The target is an Alba-like domain-containing DNA/RNA-binding protein from the plant order Lamiales, and the sequence used here may be a single domain of it. Its binding site is mostly helical. The hydrophobic Leu37, Phe38 and Ile72 lie alongside polar residues that include Asn42, Lys45, Asn75 and Asn76, with Thr122 contributed by a later stretch of the chain.

Target sequence: MTMAMASSSPASPIKQTNNNDNIKKNRIQVSNTKKPLFFYVNLAKRYLQQHKEIELSALGMAITTVVTIAEILKNNGFVTEKSIVTSTVGMKDVAKGRVIHKARIEIVLEKSEKFDSLIAATANGKVEKK

The binder is a 120-residue nanobody, numbered sequentially along its chain and not by an antibody scheme.

Starting nanobody: QVQLQESGGGSVQAGGSLRLSCVASGSIGSLEFGDWYRQAPGKQRELVAGISSDGSTNYGDFVKGRFTISRDNAKNTVYLQMDSLKPEDTAVYYCAAIIRDSRGRFYEYWGHGTQVTVSS

Predicted starting complex, target first:
């Protein structure tokens, strides 16, 4: 629940659904170049400790990174894949003042039943097993 | 499967150096990314250094140029050269890697850690 609340919200409820809705709180936008892969893998695990599912999203060349993050988490047993949605979006190319189109992917991953035990094994410094 | 084995830890006086090695063995196609983490008693595990498949590196803020990560792809090994060691570097150091196995699937593996102790 956050800023979006320019609002003075009362009983709302609601929901607030406004902006920093639950979806945004469990969404990770992966950028092409600024963070190493392990950063995102660790961030996803932290979000899954607080949420039953997370959404990973990326544009353009960062799509490869998102797919790799999802594969690591699935192969190690942390998550199951709930959905994958692909699309294209228009973006303004600031340098040329025109619209360019980029591919987009959104992957929803759900915490597996083994998630908590796998996280605990890593925290104890033991070698991970499959 | 794949195993990561750390070596090179031990005790050293402040100002000294140690070189840690992490060897990945088993059904490995390629070692894509390698990281070193450390954890002192009562503290959270923190990133020390990482190296990507293209050779790009990153370091935790506390490193301040004292440590250097490198890799030898032919040996599936990641190294951490630690110079100018301080007592606050005392911790268990863990290797972690993202590995593509011989069938092309990506996995994350962790080693069991090697103790580094730096005395005053």
């Amino acid at each position: 629940m956050t800023m979006a609340m320019a609002s003075s919200s009362p009983a709302s409820p609601i929901k607030q659904t406004n902006n920093n809705d639950n979806i945004k709180k469990n969404r990770i936008q992966v950028s092409n170049t600024k963070k190493p892969l392990f950063f995102y893998v660790n961030l996803a695990k932290r979000y899954l400790q607080q949420h039953k599912e997370i959404e990973l999203s990326a544009l353009g060349m960062a799509i490869t990174t998102v797919v790799t993050i999802a594969e690591i988490l699935k192969n190690n047993g942390f998550v199951t894949e709930k959905s994958i949605v692909t699309s294209t979006v228009g973006m303004k190319d600031v340098a040329k003042g025109r619209v360019i189109h980029k591919a987009r992917i959104e992957i929803v991953l759900e915490k597996s039943e083994k998630f908590d035990s796998l996280i605990a094994a890593t925290a104890n410094g033991k070698v991970e097993k499959k | 499967q794949v195993q990561l084995q750390e070596s090179g830890g031990g005790s050293v006086q402040a100002g000294g150096s140690l070189r840690l090695s992490c060897v990945a063995s088993g059904s490995i196609g390629s070692l894509e990314f390698g990281d070193w983490y450390r954890q002192a008693p009562g503290k959270q595990r923190e990133l020390v250094a990482g190296i990507s498949s293209d050779g790009s590196t990153n370091y935790g803020d506390f490193v301040k140029g004292r440590f250097t990560i490198s890799r030898d792809n032919a040996k599936n090994t990641v190294y951490l050269q630690m110079d100018s060691l301080k007592p606050e570097d005392t911790a268990v150091y863990y290797c972690a890697a993202i590995i593509r196995d011989s069938r092309g699937r990506f996995y994350e593996y962790w080693g069991h850690g090697t103790q580094v102790t730096v005395s005053s």

All structures and binding effects described here are inferred by computation, not observed in experiments.

At the start, the binder's CDR1 and CDR3 loops cover target Leu37 and Phe38, and CDR3 runs on past Ile72 and Asn75. Each step makes replacements in the nanobody and compares the result with the parent sequence, the best design up to that point.

## Step 1: positions 105 and 109

CDR3 takes glutamine in place of Arg105, which grazes target Glu71 and Asn75, and lysine in place of Tyr109, which has no steady contact. Predicted affinity decreases. The variant has no reliable pose, and such light original contacts do little to explain the loss.

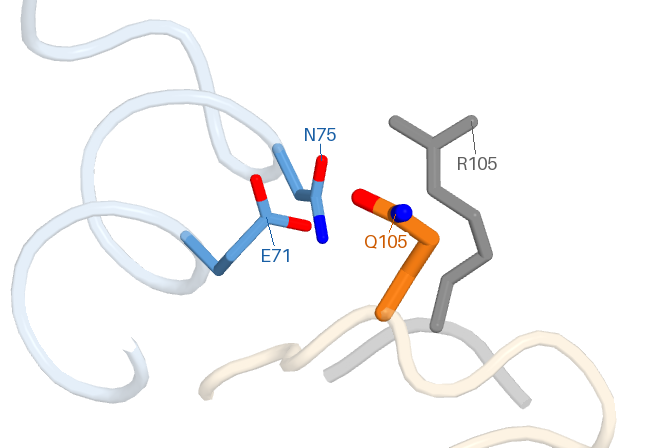
Glutamine (orange) in place of Arg105 (gray), overlaid on the parent's pose near target Glu71 and Asn75 (blue). Dashes in these pictures mark polar contacts in a single prediction; some don't hold up in repeat predictions, and the text doesn't count them.

## Step 2: positions 107 and 109

Asparagine goes in place of Tyr107, which rests against target Asn75, and glutamine in place of Tyr109. The pair decreases predicted affinity and leaves the pose uncertain. Small amides may be poor substitutes for aromatic rings, whether against the target or within the loop.

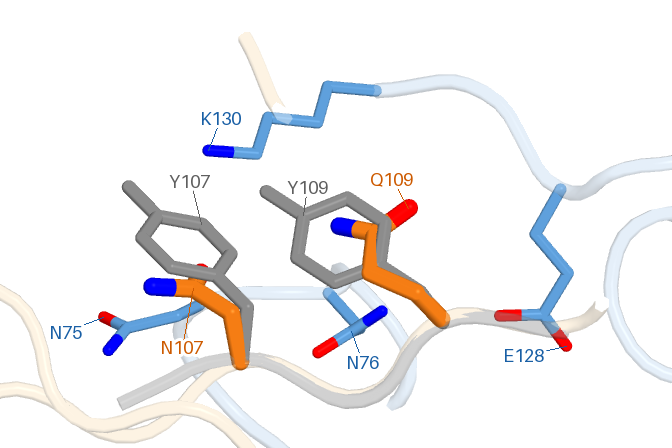
Asparagine in place of Tyr107 and glutamine in place of Tyr109, overlaid on the parent's pose near target Asn75 and Asn76.

## Step 3: positions 35 and 107

This step puts asparagine in place of CDR1 Asp35, which lies against target Phe38, and glutamate in place of Tyr107, the neighbour of target Asn75. Predicted affinity decreases sharply. No dependable pose emerges, so the lost charge at 35 cannot be separated from the lost ring at 107.

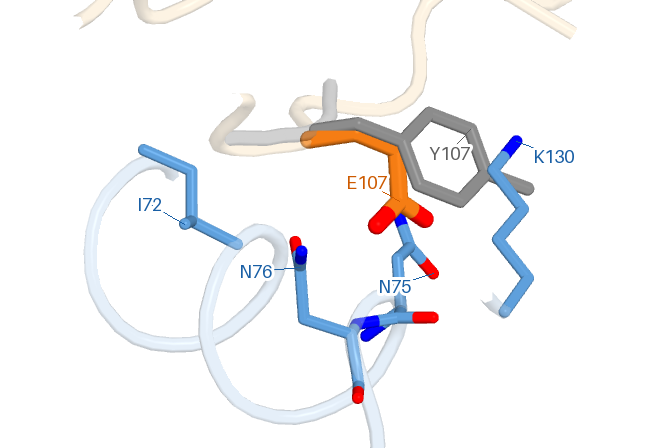
Glutamate in place of Tyr107, overlaid on the parent's pose near target Ile72, Asn75 and Asn76.

## Step 4: positions 97 and 107

CDR3 receives glycine in place of Ala97, which only brushes target Phe38, and proline in place of Tyr107, beside target Asn75. A large decrease in predicted affinity follows, with no trustworthy pose. Glycine loosens a backbone and proline restricts it, so either could distort the loop.

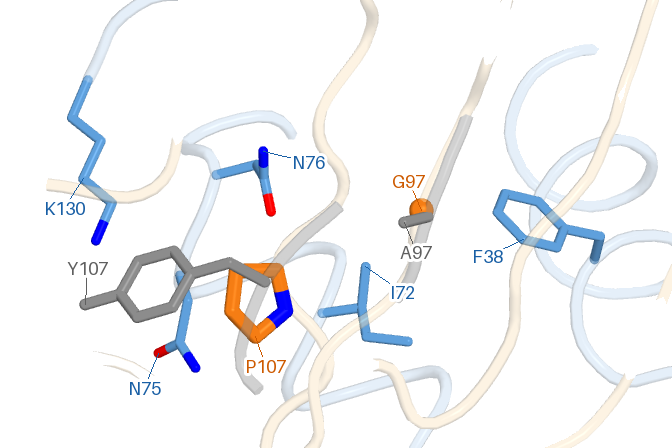
Glycine in place of Ala97 and proline in place of Tyr107, overlaid on the parent's pose near target Phe38 and Asn75.

## Step 5: positions 107 and 109

The replacements are isoleucine in place of Tyr107, which leans on target Asn75, and histidine in place of the non-contacting Tyr109. Predicted affinity decreases steeply, and the binder cannot be placed with confidence. Hydrophobicity alone may not be enough at 107, although histidine could share the blame.

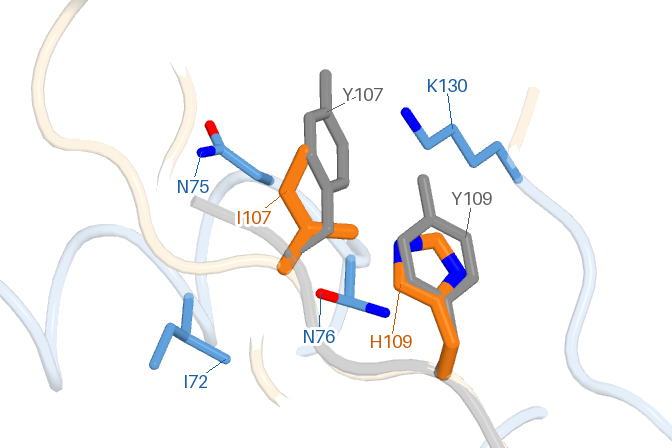
Isoleucine in place of Tyr107 and histidine in place of Tyr109, overlaid on the parent's pose near target Asn75 and Asn76.

## Step 6: positions 100 and 106

CDR3 takes lysine in place of Arg100, which has no steady contact, and proline in place of Phe106, which packs against target Thr68 and Ile72 and hydrogen-bonds to Asn75 through the backbone. Predicted affinity increases, and both replacements enter the parent sequence. Pro106 keeps the Ile72 contact and the backbone bond while trading Thr68 for Glu71. Its rigidity may steady the loop, but Lys100, though also off the interface, could contribute.

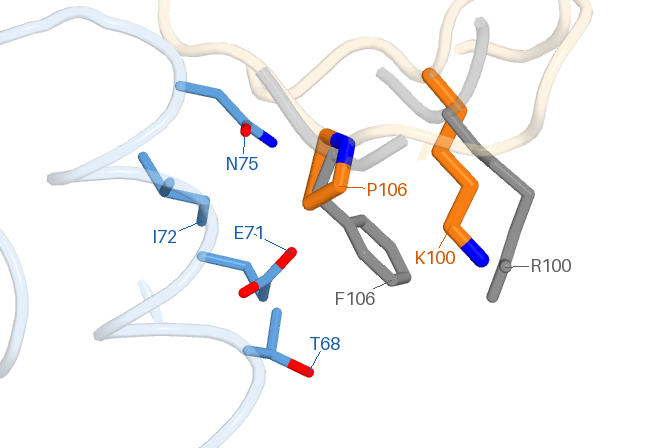
Proline in place of Phe106 and lysine in place of Arg100, with target Thr68, Glu71, Ile72 and Asn75.

## Step 7: positions 58 and 108

Threonine goes in place of CDR2 Asn58, now against target Pro36, and aspartate in place of CDR3 Glu108. That glutamate packs on target Phe38, forms a salt bridge with Lys45 and has a backbone hydrogen bond to Asn76. Predicted affinity decreases greatly, and no convincing pose remains. Aspartate keeps the charge but is one carbon shorter, which may strain these interactions.

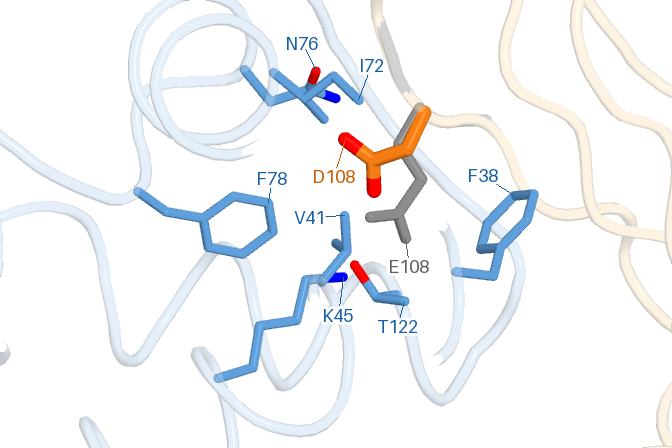
Aspartate in place of Glu108, overlaid on the parent's pose near target Phe38, Lys45 and Asn76.

## Step 8: positions 105 and 107

Here serine stands in place of Arg105, which skims target Asn75, and lysine in place of Tyr107, which packs against it. The result is a large decrease in predicted affinity. The pose is unresolved, but changing both side chains next to Asn75 plausibly unsettles this part of CDR3.

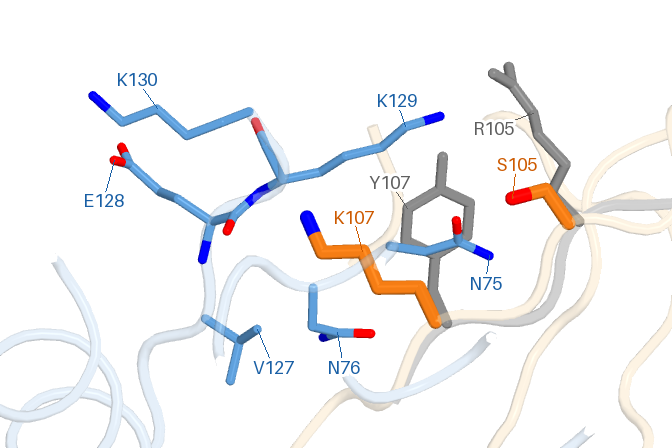
Serine in place of Arg105 and lysine in place of Tyr107, overlaid on the parent's pose near target Asn75 and Asn76.

## Step 9: positions 107 and 109

The binder takes serine in place of Tyr107, against target Asn75, and tryptophan in place of Tyr109, which now grazes target Lys129. Predicted affinity decreases. The nanobody adopts a different pose, with Ser107 just reaching target Lys35 and Phe39 and Trp109 finding no steady partner. The ring at 107 may help hold the original orientation.

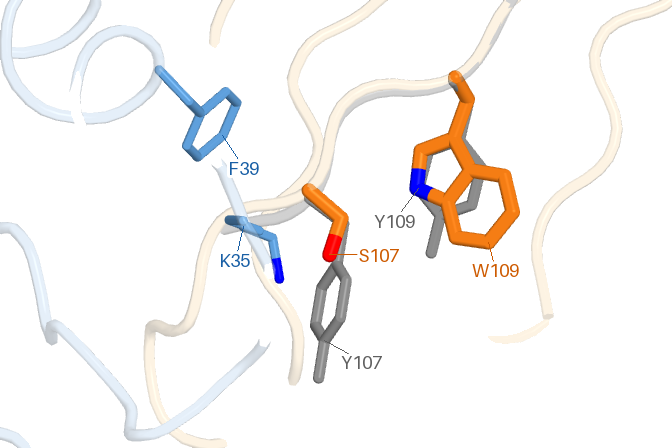
Serine in place of Tyr107 and tryptophan in place of Tyr109, with the parent overlaid on the new pose near target Lys35 and Phe39.

## Step 10: positions 58 and 106

Tyrosine goes in place of Asn58, against target Pro36, and tryptophan in place of Pro106, which touches target Glu71, Ile72 and Asn75. Predicted affinity increases, and this becomes the parent sequence. Trp106 keeps those contacts, extends to Leu37 and Thr68, and adds a backbone hydrogen bond to Glu71. Tyr58 stays on Pro36, joined by binder Phe33. Aromatic rings pack well against proline and aliphatic side chains, so either replacement could help by covering more surface.

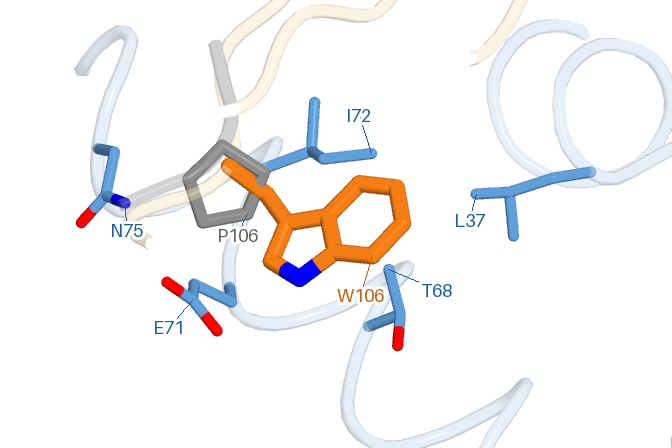
Tryptophan in place of Pro106, with target Leu37, Thr68, Glu71, Ile72 and Asn75.

## Step 11: positions 105 and 107

This step tries leucine in place of Arg105, lightly touching target Glu71 and Asn75, and histidine in place of Tyr107, also on Asn75. Predicted affinity decreases sharply. Both new residues still reach Asn75, but binder Trp106 loses target Leu37 and Glu71, including the backbone bond to the latter. The flanking residues probably help position the tryptophan.

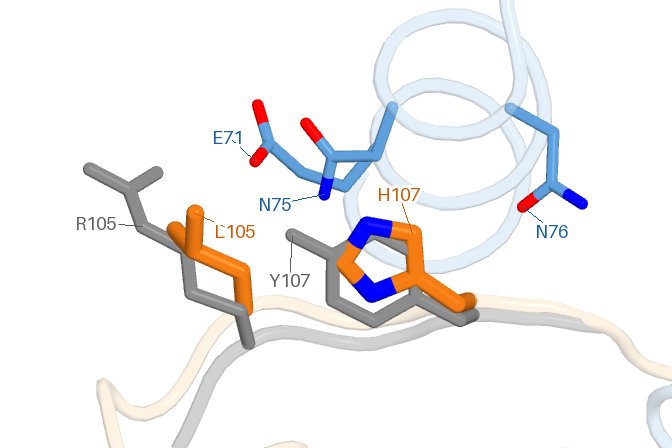
Leucine in place of Arg105 and histidine in place of Tyr107, with target Glu71, Asn75 and Asn76.

## Step 12: positions 33 and 100

Leucine goes in place of CDR1 Phe33, which covers target Pro36, Leu37 and Phe38, and arginine returns in place of the non-contacting Lys100. The pair increases predicted affinity and is carried forward. Leu33 retains Leu37 and Phe38, while binder Glu108 gains packing on target Ile72 and Phe78. Trp106 gives up its backbone bond to Glu71, and Arg100 makes no steady contact. The smaller leucine may let CDR3 settle closer, though its effect is not isolated.

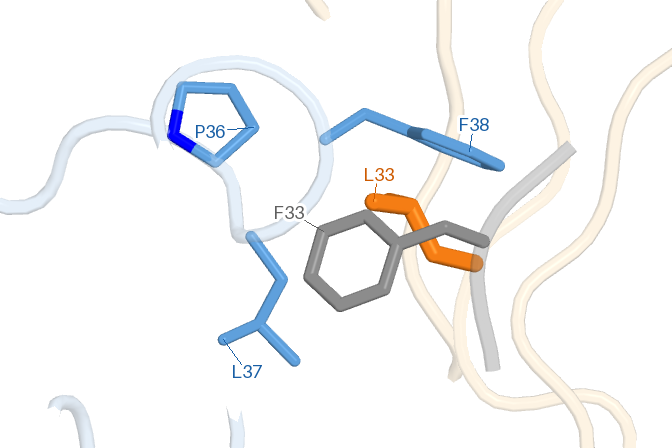
Leucine in place of Phe33, with target Pro36, Leu37 and Phe38.

## Step 13: positions 35 and 97

The replacements are tyrosine in place of Asp35, which packs on target Phe38, and valine in place of Ala97, which brushes it. Predicted affinity decreases greatly, leaving no reliable pose. Both side chains are larger and may crowd the space that Phe38 occupies.

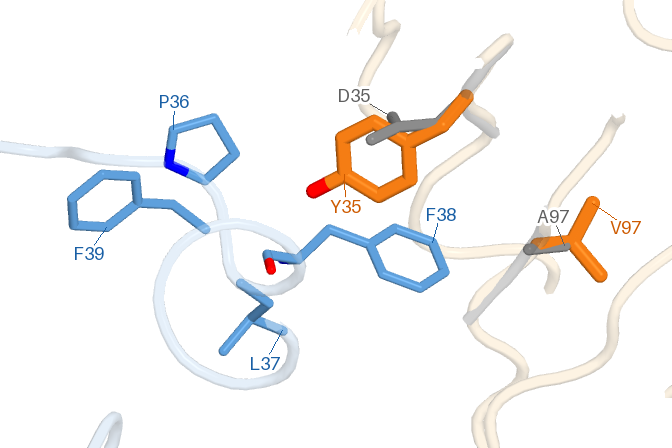
Tyrosine in place of Asp35 and valine in place of Ala97, overlaid on the parent's pose near target Leu37 and Phe38.

## Step 14: positions 58 and 98

Phenylalanine goes in place of Tyr58, on target Pro36, and serine in place of CDR3 Ile98, which spans target Leu37, Phe38 and Ile72. A steep decrease in predicted affinity follows, and the pose becomes uncertain. Position 58 loses only a hydroxyl, so the likelier cause is a small polar residue in the hydrophobic centre.

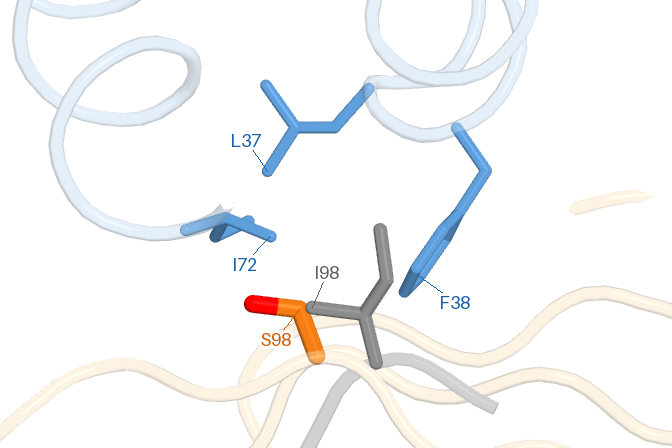
Serine in place of Ile98, with target Leu37, Phe38 and Ile72.

## Step 15: positions 58 and 96

The binder receives serine in place of Tyr58, against target Pro36, and proline in place of CDR3 Ala96, against target Phe38. Predicted affinity decreases by a wide margin. Ser58 loses Pro36, and although Pro96 still meets Phe38, the pose shifts and binder Leu33 and Asp35 come away from the hydrophobic patch. New contacts, from binder Glu32 to target Leu37 and from Trp106 to target Glu71, apparently do not compensate.

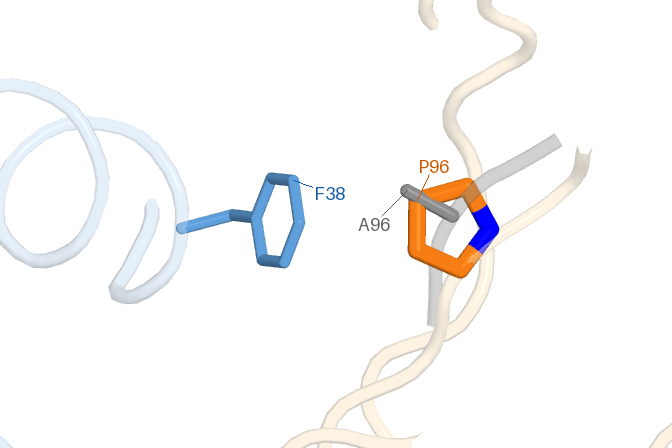
Proline in place of Ala96, with target Phe38.

## Step 16: positions 35 and 108

Asparagine goes in place of Asp35, on target Phe38, and tyrosine in place of Glu108, which touches target Phe38, Ile72, Asn76 and Phe78 and pairs with Lys45. Predicted affinity decreases sharply. Asn35 stays on Phe38, and Tyr108 adds packing on target Val41 and a hydrogen bond to Asn42. However, the salt bridge disappears, the pose shifts and binder Trp110 leaves target Thr122. Added packing seems a poor exchange for the acidic groups.

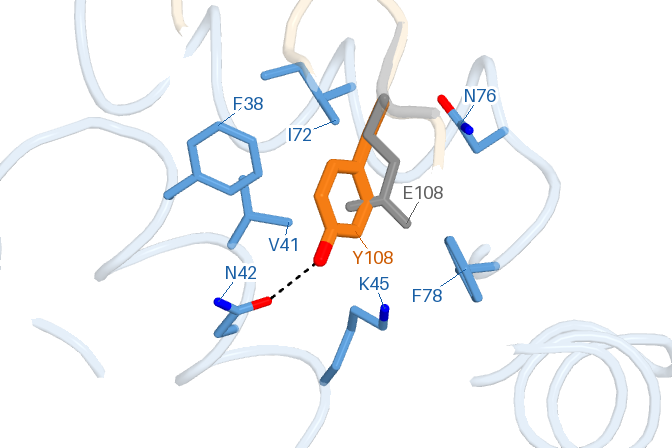
Tyrosine in place of Glu108, with target Phe38, Val41, Asn42 and Lys45.

## Step 17: positions 35 and 106

This step puts tryptophan in place of Asp35, on target Phe38, and phenylalanine in place of Trp106, which contacts target Thr68, Ile72 and Asn75. The decrease in predicted affinity is large. Phe106 keeps those partners and adds Glu71. In the shifted pose, Trp35 and binder Leu47 touch Phe38, while binder Ala96 and Ile98 lose it. The bulky ring at 35 probably displaces the original packing.

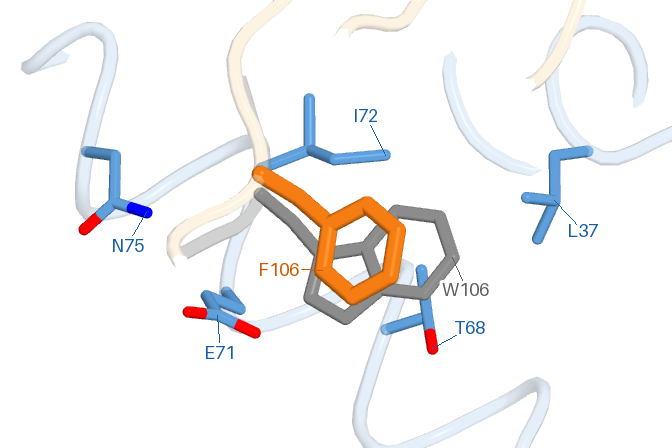
Phenylalanine in place of Trp106, with target Thr68, Glu71, Ile72 and Asn75.

## Step 18: positions 33 and 108

Alanine goes in place of Leu33, which packs on target Leu37 and Phe38, and aspartate in place of Glu108, the partner of target Lys45. Predicted affinity decreases greatly. The pose shifts, Ala33 has no steady contact, and Asp108 keeps the salt bridge but loses target Phe78. Both side chains may be too short, and keeping the charge pair does not rescue the combination.

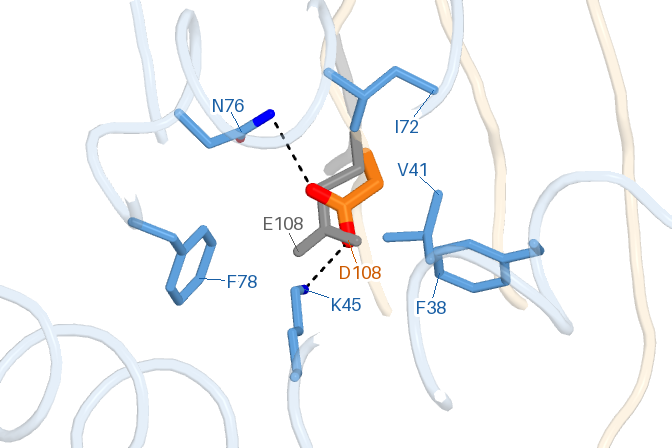
Aspartate in place of Glu108, with target Phe38, Lys45, Ile72, Asn76 and Phe78.

## The resulting design

The best design comes from step 12. It carries leucine in place of Phe33, tyrosine in place of Asn58 and tryptophan in place of Phe106. Its predicted affinity is far higher than that of the start, and its interface is modelled with confidence.

Final nanobody: QVQLQESGGGSVQAGGSLRLSCVASGSIGSLELGDWYRQAPGKQRELVAGISSDGSTYYGDFVKGRFTISRDNAKNTVYLQMDSLKPEDTAVYYCAAIIRDSRGRWYEYWGHGTQVTVSS

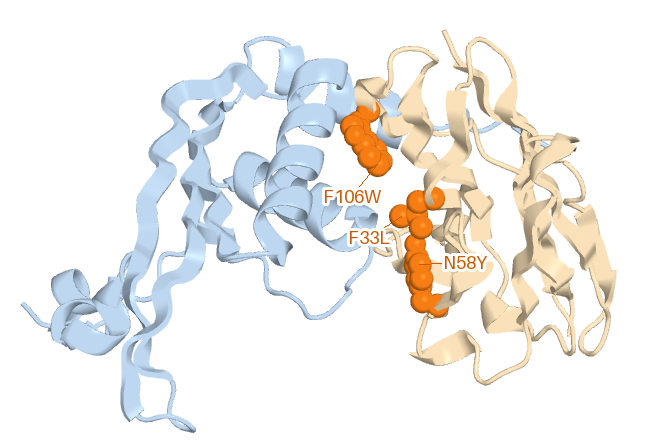
The final complex, with the target pale blue, the binder pale orange and side chains that differ from the start as orange spheres.

## What this target wants

Replacements were made in pairs, so preferences at single positions are inferences. The predictions favor a close hydrophobic fit around target Leu37, Phe38 and Ile72: medium-sized aliphatic side chains at binder positions 33 and 98, with the compact Asp35 and Ala96 leaving room for Phe38. Beside this centre, they favor Tyr58 against target Pro36 and Trp106 against target Thr68 and Ile72, although proline is also accommodated at 106.

Among the polar contacts, they favor glutamate at 108, which pairs with target Lys45 and is long enough to pack on Phe78. Binder Arg105 and Tyr107 flank target Asn75, the arginine forming a hydrogen bond to it in the final model. In the framework, Tyr37 hydrogen-bonds to target Asn42, and Arg45 and Trp110 contact target Thr122, though none of these was varied.

The predictions argue against bulky rings at 35, very small residues at 33 or 98, proline at 96, and shortening or neutralising Glu108. Every variant that replaces Tyr107 also has lower predicted affinity.